The surface our binder covers is a short stretch of a cupin domain-containing protein from an unclassified member of the Acidobacteriota. A loop carrying a proline and a lysine runs into a strand that begins with two glutamates and continues with hydrophobic residues. The binder is a nanobody, numbered sequentially along its chain, as is the target.

The target sequence: MPGVKDASHLYEVERRAYHAERPGFRITELQISPAQTVPWHCHSNIQDTFYIIEGQLRLFLREPKEEVLLGPGDTYSVAPKRPHLVTNACNRSTTFLVLQGIGEYDYVPLVPEAH

The starting nanobody: QVQLVESGGGLVQAGGSLRLSCAASGRTSSVSSMGWFRQAQGKEREFVATIQLSYDIPYYTNSVKGRFTISRDDATNTVYLQMNSLKPEDTAIYYCAASTKPRYVVSFEPSGYAYWGQGTQVTVSS

Predicted starting complex, target first:
């Protein structure tokens, strides 16, 4: 599937804030409820680096298939082109940063599969 | 730096049980999870079960859930796989594996495991 430059309409979150946005680099803050996810996707060019502010974040990854559980202060980086699904791992809102770069941002939606 | 020794394989009739053991020695402090993979003749090595050692969280492939139980004995650095209600499709060489990935990462593929045992044969007759 072709990537899109603005994915803000492709999934729902409780709150979104942009802390930095420059060519090749952005920092986004997301807050998701226990029921909300960032669906299966990848990025063609950029690395995602997650930083957890509050709550717990669970990443499901493919190629290879892995699971990552992160709490406040933890970080994890997902390489370009690596499929991932972002979920809330606790029973309250989870707040985290996504540091994205260096490179041209896109969002490539992927077909859901069992994790 | 880490050595893994499996035991407990053998021949059993369908519906029977076996318990596999995997003893770890060497620099085991770097090991974040230990688990089991299996390889049937003519097939790729596949994930069976793993246990995350910091919190004793077990993970299983779907075909063994409810039949297999992974557990560990921290005092002896040994992980066990209790295999109940065995089926002919469970026939394989079972390999113990140890991962050195960060403790919050659990891998379900062979590439996520740095150390491997030599394998133990499990044969389930119909």
């Amino acid at each position: 599937m072709p990537g899109v430059k603005d994915a803000s309409h492709l999934y729902e979150v409780e709150r979104r804030a942009y802390h930095a946005e420059r060519p090749g680099f952005r920092i986004t803050e997301l807050q998701i409820s226990p029921a909300q996810t960032v669906p299966w996707h990848c990025h063609s060019n950029i690395q995602d680096t997650f930083y957890i502010i509050e709550g717990q974040l669970r990443l499901f990854l493919r190629e290879p298939k892995e699971e990552v559980l992160l709490g406040p202060g933890d970080t994890y980086s997902v390489a370009p082109k690596r499929p991932h699904l972002v979920t809330n791992a606790c029973n309250r809102s989870t707040t985290f940063l996504v540091l994205q770069g260096i490179g041209e941002y896109d969002y490539v939606p992927l077909v859901p599969e069992a994790h | 730096q880490v050595q893994l020794v499996e035991s407990g394989g053998g021949l059993v009739q369908a519906g029977g049980s076996l318990r596999l053991s995997c003893a770890a020695s060497g620099r085991t402090s770097s090991v974040s999870s230990m688990g089991w993979f299996r390889q049937a003749q003519g097939k790729e090595r596949e994930f069976v079960a793993t246990i995350q050692l910091s919190y004793d969280i077990p993970y299983y492939t779907n075909s063994v859930k409810g039949r297999f139980t992974i557990s560990r004995d921290d005092a002896t650095n040994t992980v066990y796989l209790q295999m109940n209600s065995l089926k002919p499709e469970d026939t394989a060489i079972y390999y113990c594996a140890a991962s050195t990935k960060p403790r919050y990462v659990v891998s379900f593929e062979p590439s996520g495991y740095a150390y491997w045992g030599q394998g133990t044969q499990v044969t389930v007759s119909s």

The nanobody's CDR3 lies along this stretch, with the backbones of its Tyr104, Val106 and Phe108 hydrogen-bonded to those of target Leu69, Glu67 and Lys65. Every structure and outcome we discuss is a model's prediction, untested in the laboratory.

We begin with phenylalanine in place of Glu109, in CDR3, which is predicted to be very harmful. The glutamate rests against target Pro64 and Lys65 and hydrogen-bonds to the backbone of Lys65. With phenylalanine, the model cannot place the binder reliably, perhaps because the ring is too bulky for this loop.

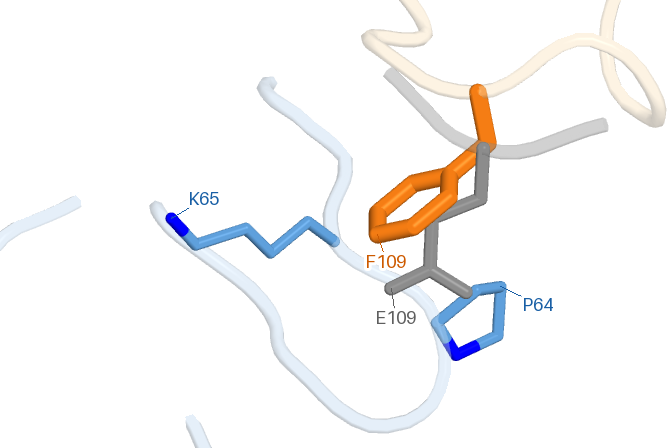
Phenylalanine in place of Glu109 near target Pro64 and Lys65, with the old side chain gray, the new one orange and target residues blue. Each close-up shows one of several predicted models, with close polar atoms joined by dashes; the discussion ignores those that don't recur across predictions.

Next, isoleucine in place of Val106 is predicted to be harmless, though no better. Both residues make the same backbone hydrogen bond to target Glu67, and both are beta-branched, a shape that suits strands. The starting design remains the running best.

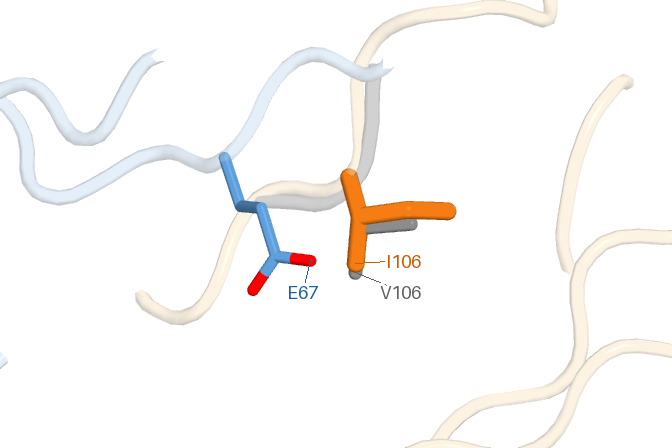
Isoleucine in place of Val106, by target Glu67.

Now take isoleucine in place of Val106 together with arginine in place of Tyr59, in CDR2. This candidate comes out ahead in the prediction. Where tyrosine only leans on target Glu67, arginine forms a salt bridge, which apparently outweighs the nearby positive charge of target Arg58. Binder Ser107 also trades packing for a hydrogen bond to target Glu66, and binder Tyr104 reaches target Tyr76. Since isoleucine alone is neutral, arginine probably supplies the gain. Both mutations carry forward.

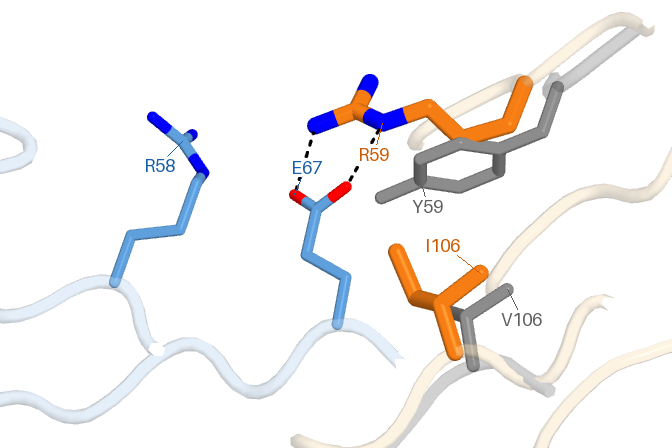
Isoleucine 106 and arginine 59 replacing valine and tyrosine, with target Arg58 and Glu67.

With leucine in place of Tyr104 and isoleucine in place of Phe108, the predicted effect is strongly negative. The tyrosine covers target Leu70 and Tyr76, and the phenylalanine lies across target Lys65, Glu66 and Glu67. With both rings gone, no dependable complex emerges, and we cannot say which loss matters more.

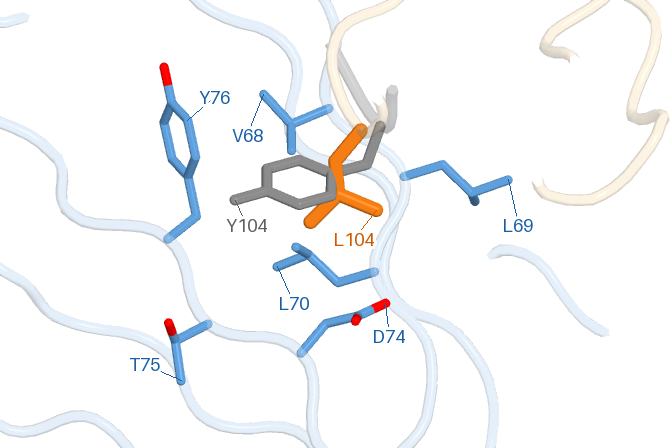
Leucine in place of Tyr104, by target Leu69, Leu70 and Tyr76.

Leucine in place of Tyr104, paired with histidine in place of Val105, falls far behind in the prediction. The valine sits against target Glu66 and Val68, where a larger, polar ring may fit poorly. But the binder's position becomes uncertain, and the leucine could equally be responsible.

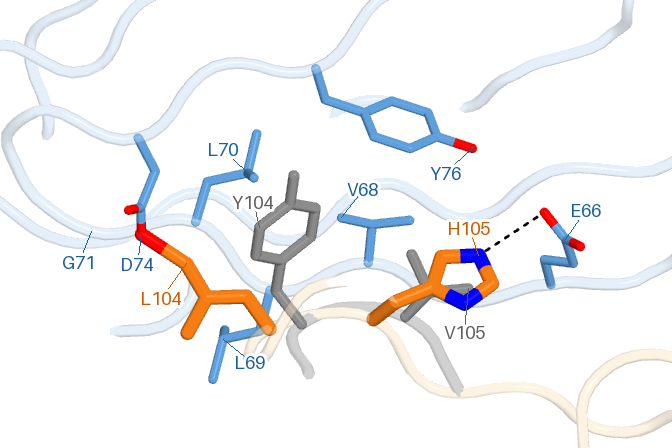
Leucine 104 and histidine 105 replacing tyrosine and valine, near target Glu66, Val68 and Leu70.

Asparagine in place of Ile106, with methionine in place of Phe108, is predicted to be very harmful. Both original residues pair with the target backbone, at Glu67 and Lys65, and the model now finds no convincing arrangement. Asparagine favors strands less, and methionine lacks a flat ring; either might unsettle the pairing.

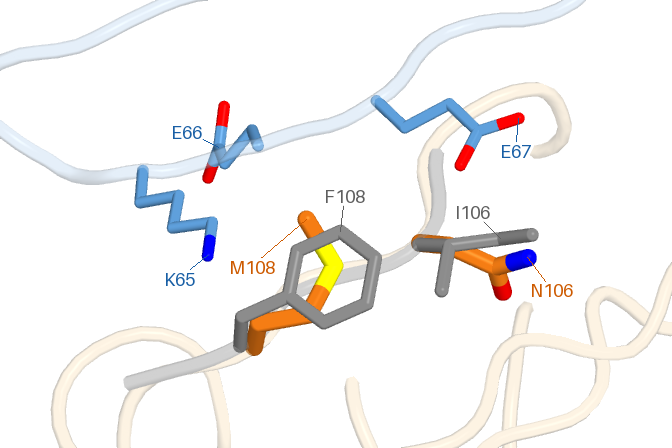
Asparagine 106 and methionine 108 replacing isoleucine and phenylalanine, along target Lys65 to Glu67.

For histidine in place of Tyr104, the predicted effect is positive. Histidine keeps the backbone bond to target Leu69 and the contact with Leu70, while exchanging Tyr76 for Val68. The smaller ring may settle more closely against this strand. This becomes the running best.

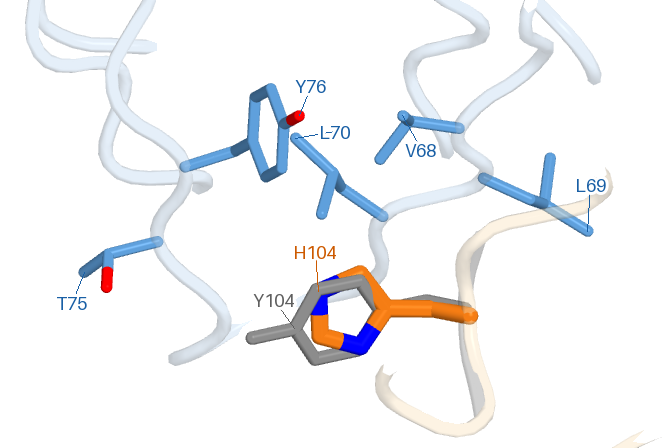
Histidine in place of Tyr104, near target Val68, Leu69, Leu70 and Tyr76.

Serine in place of Ile106, with methionine in place of Phe108, comes out far behind in the prediction. We give up a branched residue opposite target Glu67 and the ring over Lys65 to Glu67, and no trustworthy complex remains. Methionine is shared with the asparagine candidate, but is never tried alone.

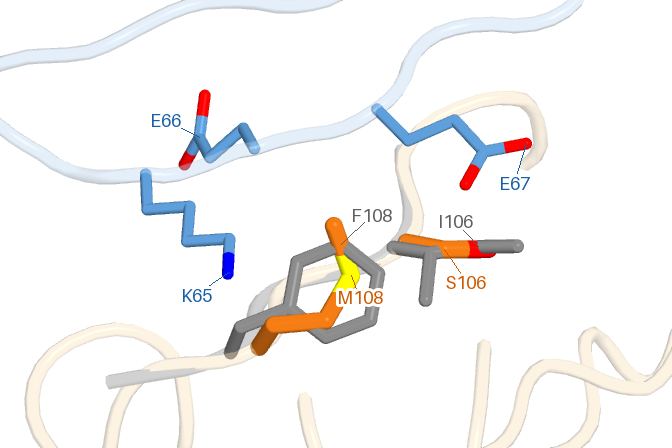
Serine 106 and methionine 108 replacing isoleucine and phenylalanine, beside target Lys65 to Glu67.

What about leucine in place of both Ile106 and Phe108? The predicted effect is strongly negative. The model cannot dock the binder with confidence, although both positions remain hydrophobic. That suggests shape matters along target Lys65 to Glu67, at one binder position or both.

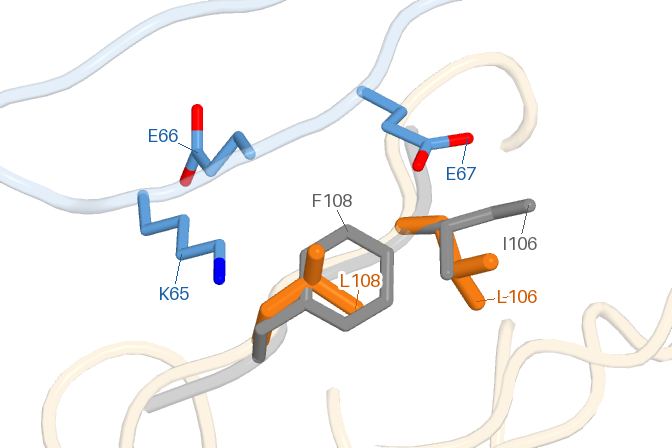
Leucines in place of Ile106 and Phe108, along target Lys65 to Glu67.

Phenylalanine in place of Lys101, in CDR3, is predicted to be very harmful. Lysine forms a salt bridge with target Glu66, which a neutral ring cannot do, and the binder loses its well-defined placement. This single mutation suggests that the charge pair matters, though added bulk may contribute.

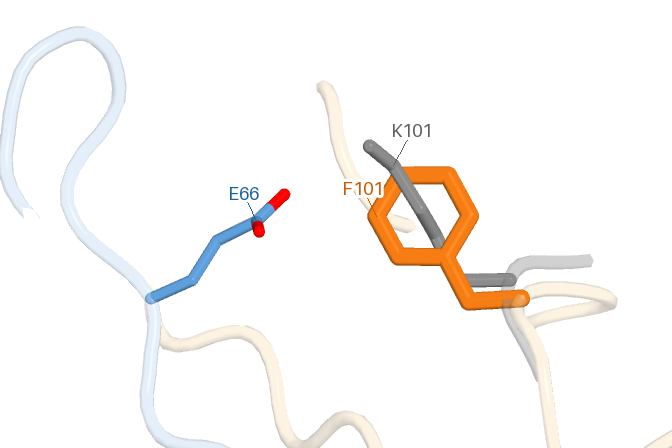
Phenylalanine in place of Lys101, by target Glu66.

Serine in place of Pro102, tyrosine in place of Phe108 and proline in place of Glu109 are together predicted to be helpful. Position 102 has no lasting target contact before or after. Tyrosine keeps the backbone bond and packing at target Lys65, and swaps packing on the glutamates for a hydrogen bond to Glu67. Proline retains the contact with target Pro64 but lets go of Lys65, while binder Lys101 and Ser107 close in on target Glu66. The credit cannot be divided here, and all three carry forward.

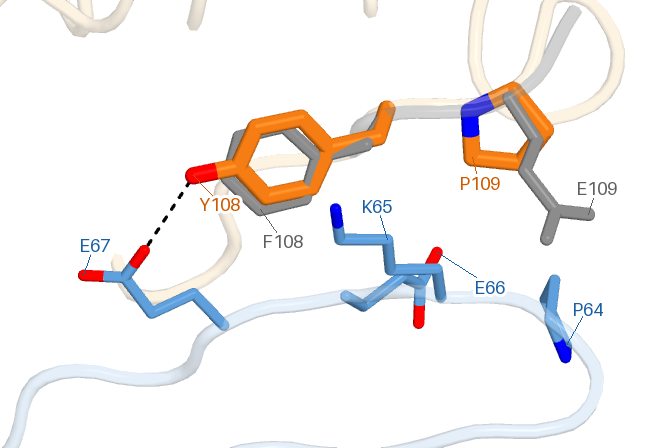
Tyrosine 108 and proline 109 replacing phenylalanine and glutamate, with target Pro64 to Glu67.

Leucine in place of Gln52, in CDR2, comes out ahead in the prediction. Glutamine makes no consistent contact, and leucine only grazes target Leu69, so the contacts hardly explain the gain. It joins the running best.

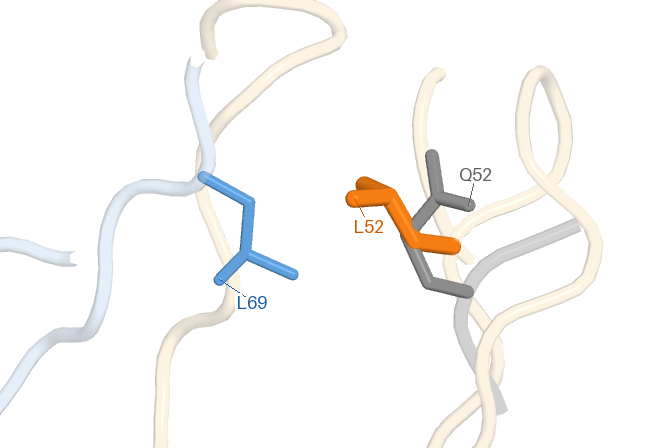
Leucine in place of Gln52, near target Leu69.

With proline in place of Lys101 and phenylalanine in place of Tyr108, the candidate lands far behind in the prediction. The salt bridge to target Glu66 and the hydrogen bond to Glu67 both disappear. New packing on target Val68 and Leu69 apparently cannot compensate.

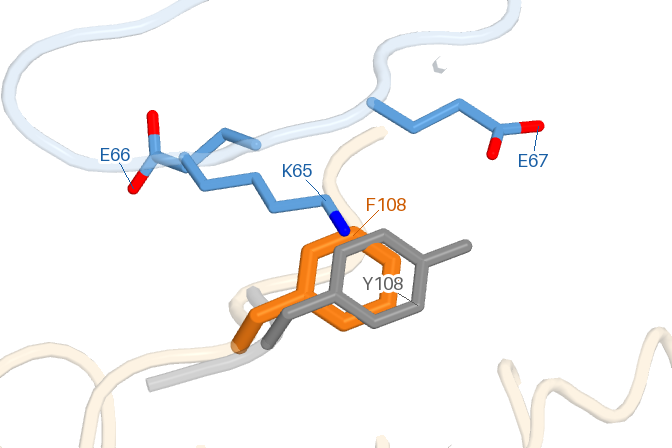
Phenylalanine in place of Tyr108, with target Lys65 to Glu67.

Phenylalanine in place of Tyr108, on its own, is predicted to be harmful. The ring still lies on target Lys65 and now touches Glu66, but without a hydroxyl it loses the bond to Glu67. That bond therefore seems valuable, and the steeper fall just before probably also reflects the loss of binder Lys101.

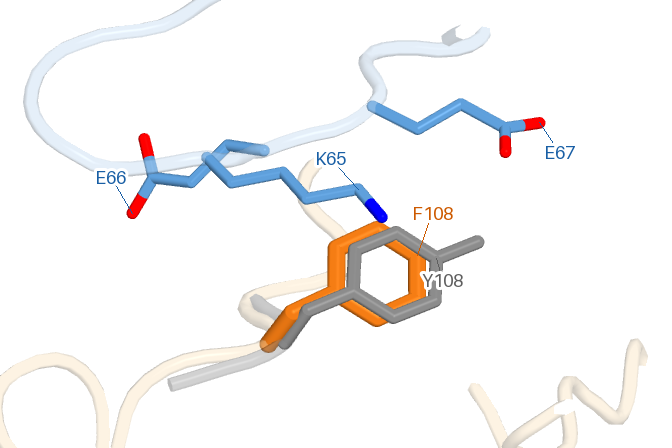
Phenylalanine in place of Tyr108, beside target Lys65, Glu66 and Glu67.

For glutamine in place of His104, histidine in place of Ser107 and glutamine in place of Pro109, the predicted effect is strongly negative. Gln104 gains a hydrogen bond to target Asp74 but leaves Leu70. His107 bonds to target Glu66 without serine's packing, and Gln109 leaves target Lys65 and merely brushes Pro64. Two salt bridges also vanish, from binder Lys101 to target Glu66 and from binder Arg103 to target Asp74, which may explain much of the damage.

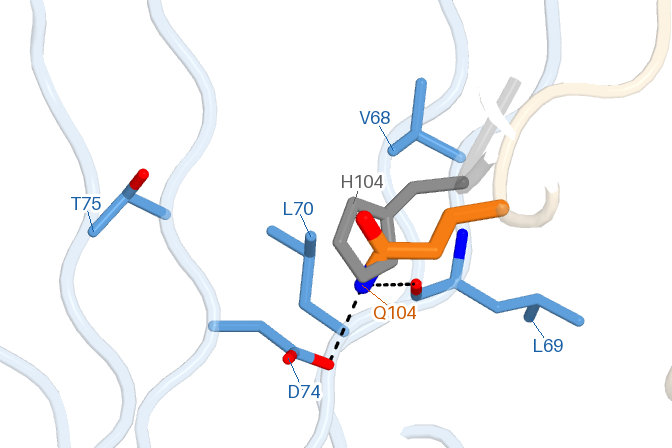
Glutamine in place of His104, near target Leu69, Leu70 and Asp74.

Histidine in place of Lys101, asparagine in place of His104 and lysine in place of Ser111 are together predicted to be very harmful. Mostly uncharged, histidine loses the salt bridge to target Glu66. Asparagine keeps the bonds to the backbone of target Leu69 but packs there instead of on Leu70 and Asp74. Lys111's firmer contact with target Pro64 seems small compensation.

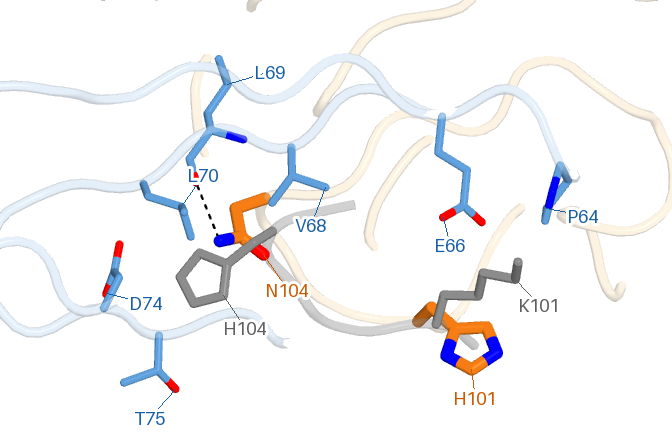
Histidine 101 and asparagine 104 replacing lysine and histidine, near target Glu66, Leu69, Leu70 and Asp74.

Our best design overall carries Leu52, Arg59, Ser102, His104, Ile106, Tyr108 and Pro109. It comes out far ahead of the start in the prediction, with a confidently modelled interface.

Its sequence: QVQLVESGGGLVQAGGSLRLSCAASGRTSSVSSMGWFRQAQGKEREFVATILLSYDIPRYTNSVKGRFTISRDDATNTVYLQMNSLKPEDTAIYYCAASTKSRHVISYPPSGYAYWGQGTQVTVSS

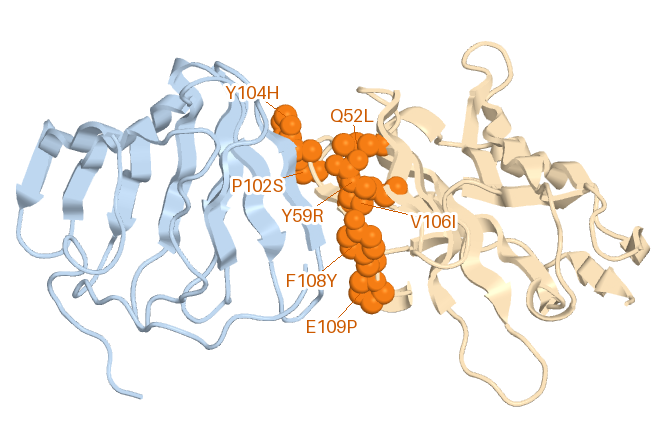
The final complex, with the target pale blue, the binder pale orange and side chains changed from the start as orange spheres.

So what does this target want? The predictions favor backbone pairing from binder positions 104, 106 and 108 to target Leu69, Glu67 and Lys65. Around it, they favor positive charges meeting the target's acids: binder Lys101 at Glu66, Arg59 at Glu67 and, though never mutated, Arg103 at Asp74.

On the binder, they prefer histidine at 104, a beta-branched residue at 106, tyrosine at 108 and, for unclear reasons, leucine at 52. Compact residues at 105, 107 and 109 complete the modelled fit. They argue against replacing Lys101, putting phenylalanine at 109 or removing the hydroxyl at 108. Dropping the ring at 104 or 108 also looks risky, although we only see that alongside other mutations.